Tuning a minibinder against a Sphingomonas winged helix protein

The target is a winged helix DNA-binding protein from Sphingomonas, or possibly one domain of it: MRATERTLPGDQPAGARRPAPAGSEQELRVALRGLRRILDTIELDESAARSARGDPELLAFSRRMIAERARRYHFFDGHLFADPAWDIMLDLFVAGIERREVPVTNLCFTSNVPDTTVLRWIKTLGAEGLVVRHKDSVDKRRVLVQLAPPAAEAMRRYVEEQMAAAERMHAAIFRPGETSLNA

The starting design is a minibinder of 66 residues: NPPPKLSPEFIKEVEDTLEELMDRYEELQEKLKGNPEYQEMLRKAFMSNLEDFLKLYKKKLEEQEQ

Backbone model:
């Protein structure tokens, strides 16, 4: 790498001018944090899953979010607003609530970007621990995709936040005096 | 990059952290007994990342000529 002028270690004074420590220990700490985050998130998801089963309002709102994003393409050229990673996660979130398996080919077919782009994002999401891929036991040529539990919990929290915001907006429009008391 | 050596304090930190994470992983798998699909997803996600970490950790230890 490009640190060749550092042949005389310790010539920099300790303190504010020293760059942050880098190298092997930091790289390993980042990796350990990733492991810890997997467990932290699933522990939270397990607790939330125990208390929330069959969320028809959550499903309906999530479907509306997907439809609203798709609606943009009726007004604007879709290639300008491609966000395949987010669309994949939303589709998988809805399918998870419905207990429905999703083949990779379905994600490619419904996407407005090339198949290779969708496949690359699925691989990237898998590397980030957000999705899991596995072969279909019935048709081994099919690869199925689903959200990992940490991603499903994070998506649930996000959607619940959007639901709460929409409820506040609805109350402000149709019950304005009451909204100030309820907020 | 003078020594890529890992300090003894950091090595202990890594080993203590890994022990904690393995204990938590086993406890979480026990809590997920009623959901074998999620047990398998947790296993794949955690073990894949653990394996990658251990390969990296071993490489770093070997670079310092144990």
């Amino acid at each position: 790498m490009r640190a060749t002028e550092r042949t005389l270690p310790g010539d920099q004074p300790a303190g504010a001018r020293r760059p942050a420590p880098a190298g092997s220990e930091q790289e390993l700490r980042v990796a350990l944090r990733g492991l810890r985050r997997i467990l932290d998130t699933i522990e939270l998801d397990e607790s939330a899953a125990r208390s929330a089963r069959g969320d028809p309002e959550l499903l309906a709102f999530s479907r509306r979010m997907i439809a609203e994003r798709a609606r943009r393409y009726h007004f604007f050229d879709g290639h300008l607003f491609a966000d395949p990673a987010w669309d994949i996660m939303l589709d998988l979130f809805v399918a998870g609530i419905e207990r429905r398996e999703v083949p990779v080919t379905n994600l490619c077919f419904t996407s407005n970007v090339p198949d290779t782009t969708v496949l690359r994002w699925i691989k990237t999401l898998g590397a980030e621990g957000l999705v899991v891929r596995h072969k279909d036991s019935v048709d081994k040529r099919r690869v199925l995709v689903q959200l990992a539990p940490p991603a499903a919990e994070a998506m649930r929290r996000y959607v619940e936040e959007q639901m709460a915001a929409a409820e506040r907006m609805h109350a402000a429009i149709f019950r304005p005096g009451e909204t100030s008391l309820n907020a | 990059n003078p020594p890529p050596k890992l300090s003894p304090e950091f090595i202990k930190e890594v080993e203590d952290t890994l022990e904690e994470l393995m204990d938590r992983y086993e406890e979480l798998q026990e809590k997920l007994k009623g959901n074998p699909e999620y047990q398998e997803m947790l296993r794949k996600a955690f073990m894949s990342n653990l394996e990658d970490f251990l390969k990296l950790y071993k490489k770093k230890l070997e670079e310092q000529e144990q």

The site centres on a target helix with a hydrophobic stripe of Leu28, Leu32, Leu35 and Leu39, bordered by charged residues such as Glu27, Arg29 and Arg36. The binder covers it with an opening loop and two helices. All structures and binding effects here come from computation, not from measurement at the bench. Each round applies its swaps to the current lead, the best design so far.

What follows from Y38L+K60T, when binder Tyr38 rests on target Pro149, and binder Lys60 touches target Ser24 and Leu28 while pairing with Glu27? Predicted affinity is about the same, so the starting design stays. Leu38 meets target Glu46, and Thr60 only grazes Ser24 and Leu28. The lost salt bridge may matter little, unless the other swap compensates.

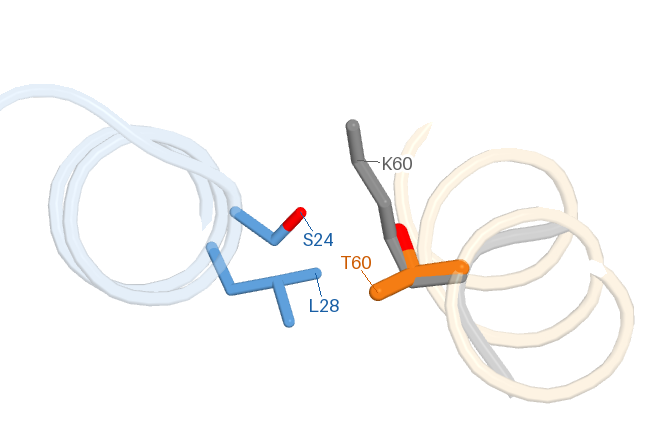
K60T beside target Ser24 and Leu28, with the old side chain gray, the new one orange and target residues blue. In every panel, a dashed line is a polar contact in that particular model; the description keeps to bonds found in a majority of the models.

How about R24Q+K60R? Binder Arg24 touches target Leu39 and pairs with Asp40 and Glu43, near the likewise positive Arg36; binder Lys60 pairs with target Glu27. Predicted affinity rises, and this becomes the current lead. In a shifted pose, Gln24 hydrogen bonds to Arg36 and Arg60 keeps the bridge to Glu27. Relief of charge repulsion is a plausible reason, though neither swap is tested alone.

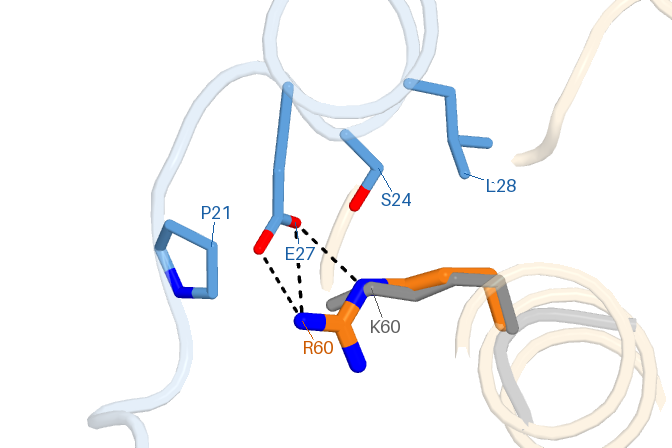
K60R with target Ser24, Glu27 and Leu28.

Binder Leu32 lies against target Glu46, and binder Met41 against target Ile42, so what does L32Y+M41V do? Predicted affinity falls sharply, and the pair is dropped. Tyr32 hydrogen bonds to the backbone of target Leu44 and Val41 meets Pro149, but the binder moves and loses polar links to target Arg36, Glu43 and Asp45. Those losses may outweigh the gains.

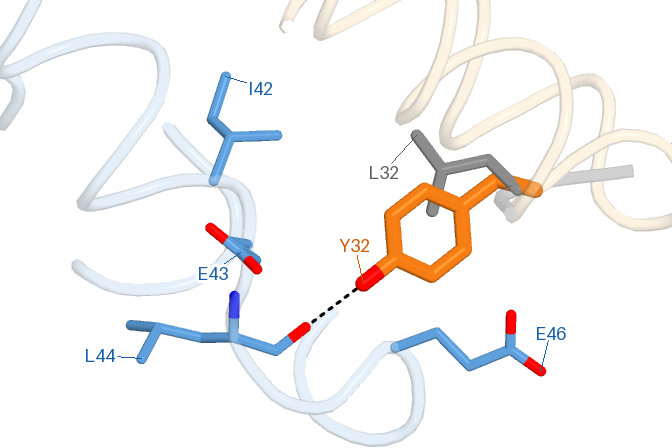
L32Y with target Ile42, Glu43, Leu44 and Glu46.

What of Q24L+M41V, which replaces the binder's hydrogen bond partner for target Arg36 along with the methionine on target Ile42? It is predicted to impair binding and is set aside. Leu24 settles on target Leu39 and Val41 on Pro149, while binder Tyr38 loses its hydrogen bond to target Asp45. Leucine's side chain cannot hydrogen bond to Arg36, which may be part of the cost.

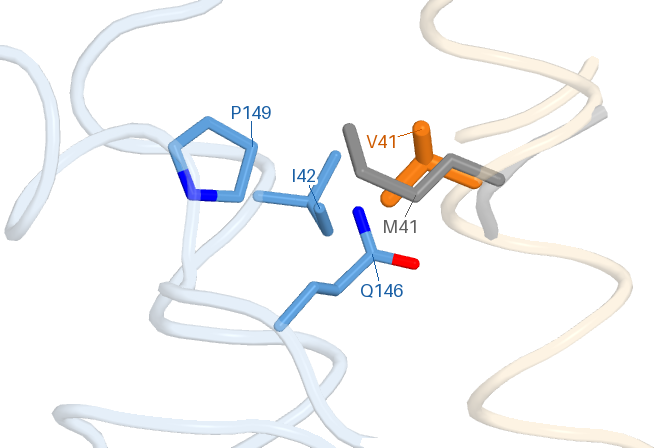
M41V with target Ile42, Gln146 and Pro149.

Binder Leu28 touches target Leu39 and Glu43, and binder Asn49 touches target Ile38. How does L28V+N49Q fare? Predicted affinity is lower, so the current lead stands. Gln49 reaches target Leu35 as well as Ile38, but Val28 only brushes Leu39 and Thr41. Valine is shorter than leucine and less suited to a helix, so it may loosen the packing.

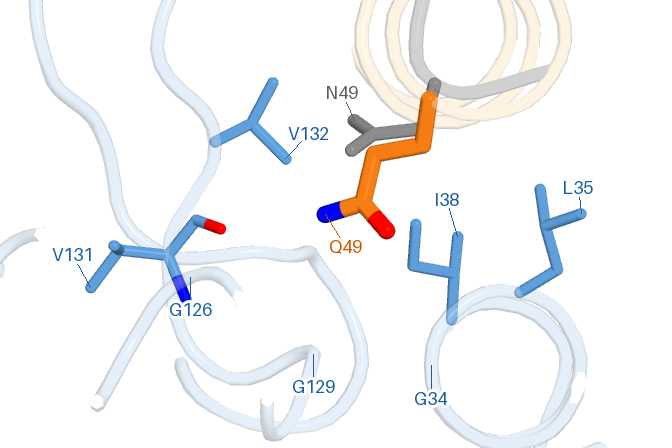
N49Q with target Leu35, Ile38 and Val132.

Where does Q24L+L42Y+N49Q take the design, given that these binder residues meet target Arg36, Ile42 and Ile38 respectively? Predicted affinity decreases, and the trio is not kept. Leu24 lies on target Leu39, Gln49 stays on Ile38, and Tyr42 touches Thr41 and Ile42 while hydrogen bonding to Asp45. Binder Glu20 and position 24 both lose their polar links to Arg36, which could explain the decline.

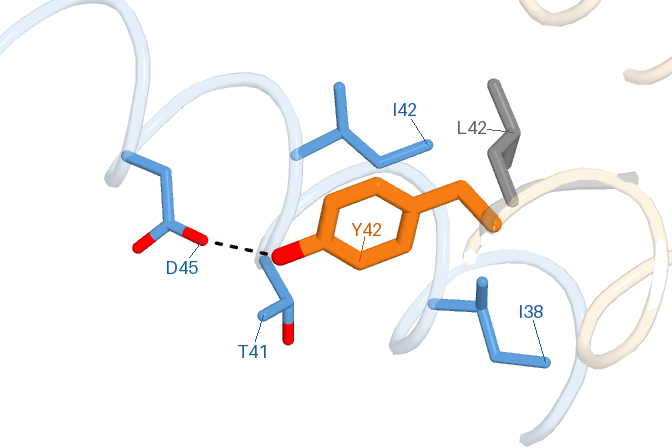
L42Y with target Ile38, Thr41, Ile42 and Asp45.

Binder Leu6 covers target Ser24, Glu25 and Leu28, while binder Phe53 sits among target Leu28, Ala31, Leu32 and Leu35. What comes of L6M+F53Y? Predicted affinity holds about level, leaving the current lead in place. Both new residues keep the same neighbours, and Tyr53 adds a hydrogen bond to the backbone of target Leu28. That bond may only repay the cost of taking a hydroxyl out of water.

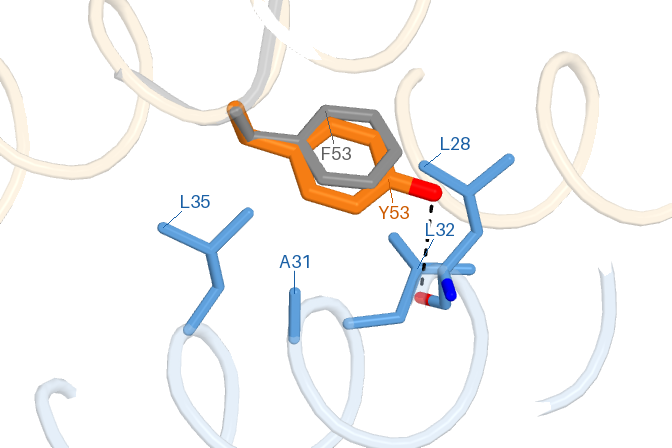
F53Y with target Leu28, Ala31, Leu32 and Leu35.

What happens with M41V+L42Y+R60K, when binder Met41 and Leu42 both lean on target Ile42 and binder Arg60 pairs with target Glu27? Predicted affinity increases, and all three swaps carry forward. The pose changes: Val41 meets target Gln146 and Pro149, Tyr42 meets Ile38, Thr41 and Pro149, and Lys60 keeps the bridge. Binder Glu37 also gains a salt bridge to target Arg53. M41V and L42Y have each appeared in losing rounds, so they may work together to reseat the second helix.

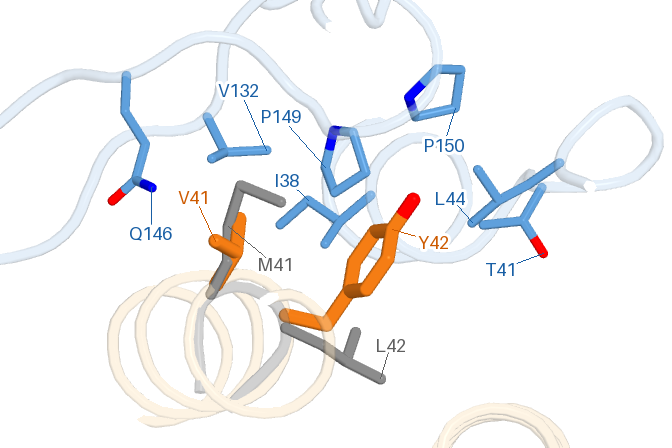
L42Y and M41V with target Ile38, Thr41, Gln146 and Pro149.

Binder Glu37 now engages target Ser51 and Arg53, and binder Ser48 touches target His134 and hydrogen bonds to the backbone of Lys135. How does E37H+S48A turn out? It is expected to hurt binding badly and is discarded. The variant cannot be placed reliably on the target, so its contacts are unknown. Losing both a negative charge and a hydroxyl may unfasten the second helix.

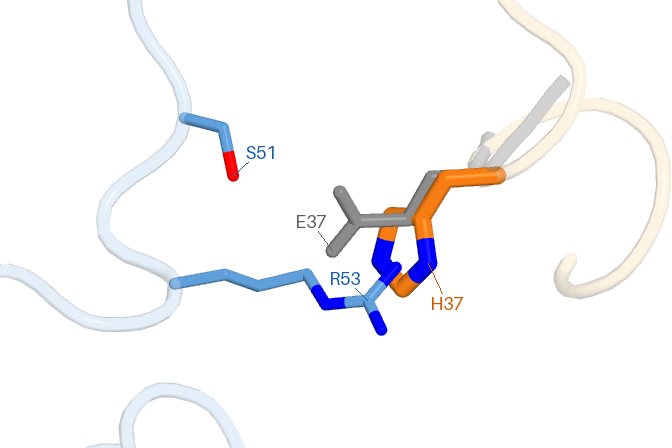
E37H laid onto the earlier design's pose, with target Ser51 and Arg53.

And E19D+N49Q? Binder Glu19 has no stable target partner, while binder Asn49 touches target Ile38 and hydrogen bonds to the backbone of Arg133. Predicted affinity is much lower, and the current lead remains. Asp19 is also unengaged, and Gln49 touches target Leu35 and Ile38 without the backbone bond. Glutamine may be too long for this spot, although aspartate could also weaken the first helix.

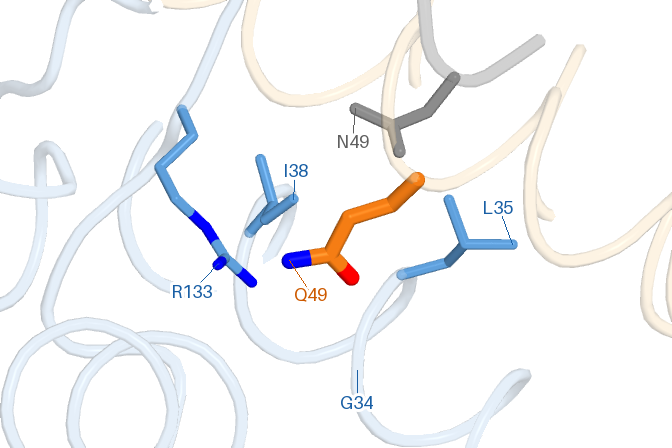
N49Q with target Leu35, Ile38 and Arg133.

Binder Glu20 pairs with target Arg36, and binder Leu28 and Lys31 touch target Thr41 and Glu46 respectively. What is the effect of E20D+L28V+K31E? Predicted affinity falls steeply, so none is adopted. Asp20 loses the salt bridge, Val28 skims target Leu39 and Ile42, and Glu31 hardly reaches Leu44. The shorter side chains probably lack reach, and Glu31 brings negative charge toward an acidic patch.

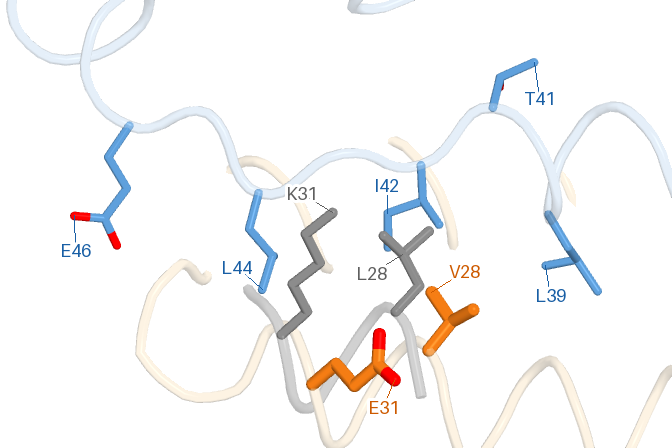
L28V and K31E with target Leu39, Thr41, Ile42, Leu44 and Glu46.

What about T17A+V41R+Y42A, where binder Thr17 touches target Leu32, and binder Val41 and Tyr42 share target Pro149? This round is predicted to impair binding severely and goes no further. Ala17 keeps its contact, but Arg41 finds no lasting partner and Ala42 meets target Ile42. Binder Glu37 also parts from target Arg53. Giving up the packing around Pro149 likely unseats the second helix.

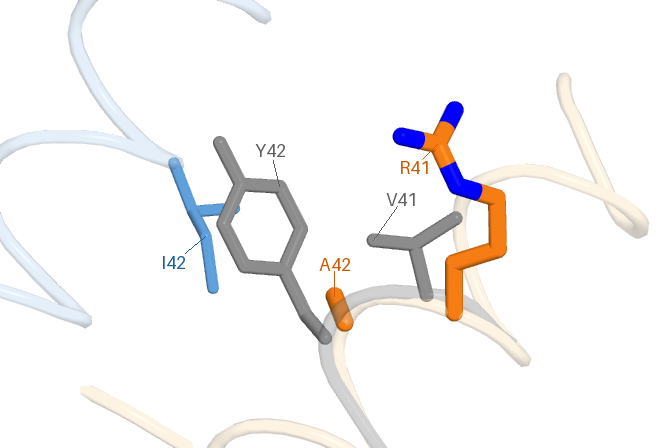
Y42A and V41R with target Ile42.

Binder Lys5 only brushes target Glu25, and binder Pro8 makes no consistent contact. How does K5E+P8L compare? Predicted affinity is higher, making this the current lead. Glu5 hydrogen bonds to target Ser24, while Leu8 stays off the interface. The new bond may secure the opening loop; any contribution from Leu8 is not explained by contacts.

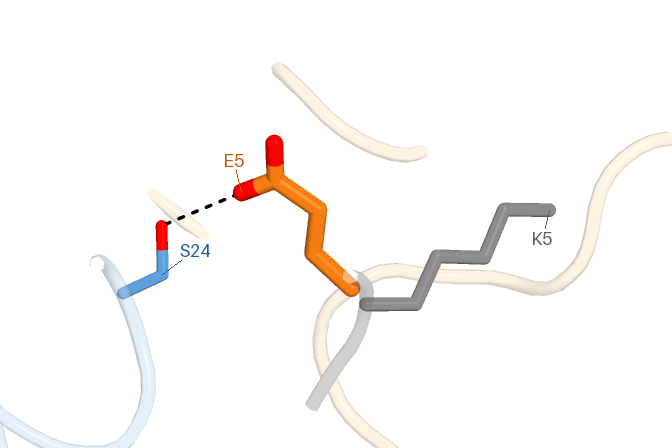
K5E with target Ser24.

Binder Ala45 sits against target Ile38 and Val132, and binder Glu51 forms a salt bridge with target Lys140. What does A45M+E51Y bring? Predicted affinity decreases greatly, and the swaps are rejected. No dependable model of the complex emerges. Methionine may crowd a space that suits alanine, and tyrosine cannot replace the charge pair.

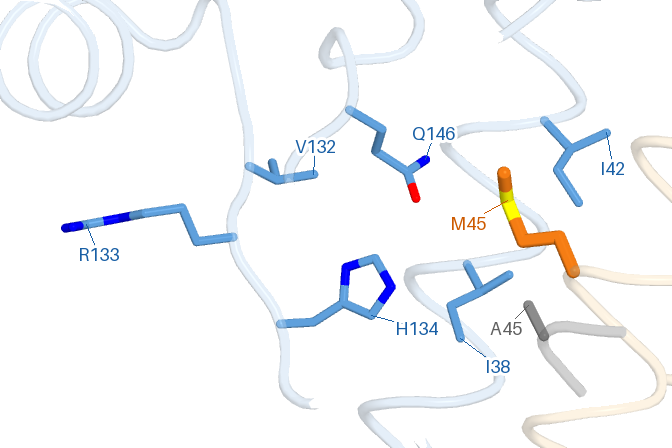
A45M with target Ile38, Val132, His134 and Gln146.

How does the design respond to Y25I+Y57F, with binder Tyr25 on target Leu39 and binder Tyr57 on target Leu28? Predicted affinity is far lower, so both tyrosines stay. Ile25 and Phe57 keep those partners, although binder Ser7 loses its backbone hydrogen bond to target Glu25 and binder Tyr38 leaves target Leu44. These changes do not readily explain so large a drop.

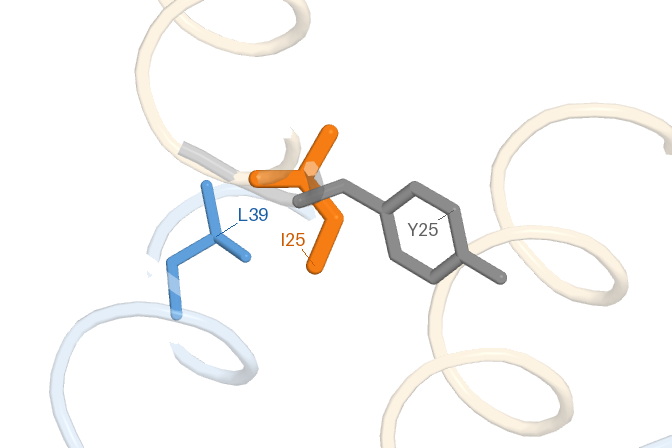
Y25I with target Leu39.

The best design overall carries K5E+P8L+R24Q+M41V+L42Y, with a confidently modelled interface and far higher predicted affinity than the start: NPPPELSLEFIKEVEDTLEELMDQYEELQEKLKGNPEYQEVYRKAFMSNLEDFLKLYKKKLEEQEQ

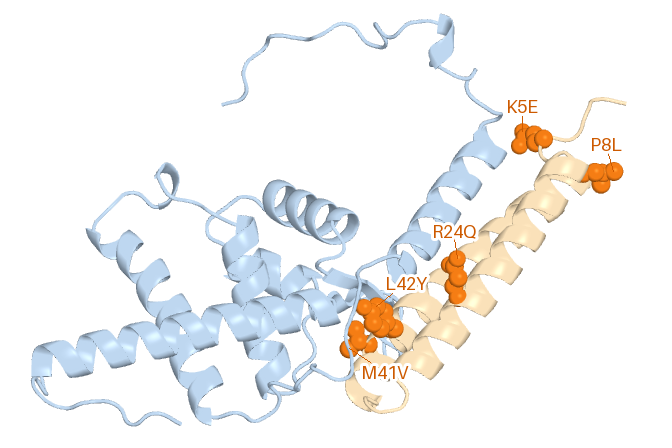
The final complex, with the target pale blue, the binder pale orange and the changed side chains as orange spheres.

Against this target, the predictions favor covering the leucine stripe with hydrophobic and aromatic side chains, here binder Leu6, Phe10, Leu21, Tyr25, Phe46, Phe53 and Tyr57. Around that core, binder Glu13, Glu20 and Lys60 complement target Arg29, Arg36 and Glu27, and binder Glu5 bonds to target Ser24. Neutral, polar glutamine appears to suit binder position 24.

They also favor a second helix that reaches beyond the stripe. Binder Val41 and Tyr42 rest on target Pro149, small Ala45 fits against Val132, and short, polar Ser48 and Asn49 bond to the backbone of a target strand. Acidic binder residues 37 and 51 face target Arg53 and Lys140.

The changes to avoid appear to be shorter side chains at binder positions 20 and 28, longer ones at 45 and 49, and replacing Tyr25 and Tyr57 together. Since every swap comes with others, each single-position preference remains an inference.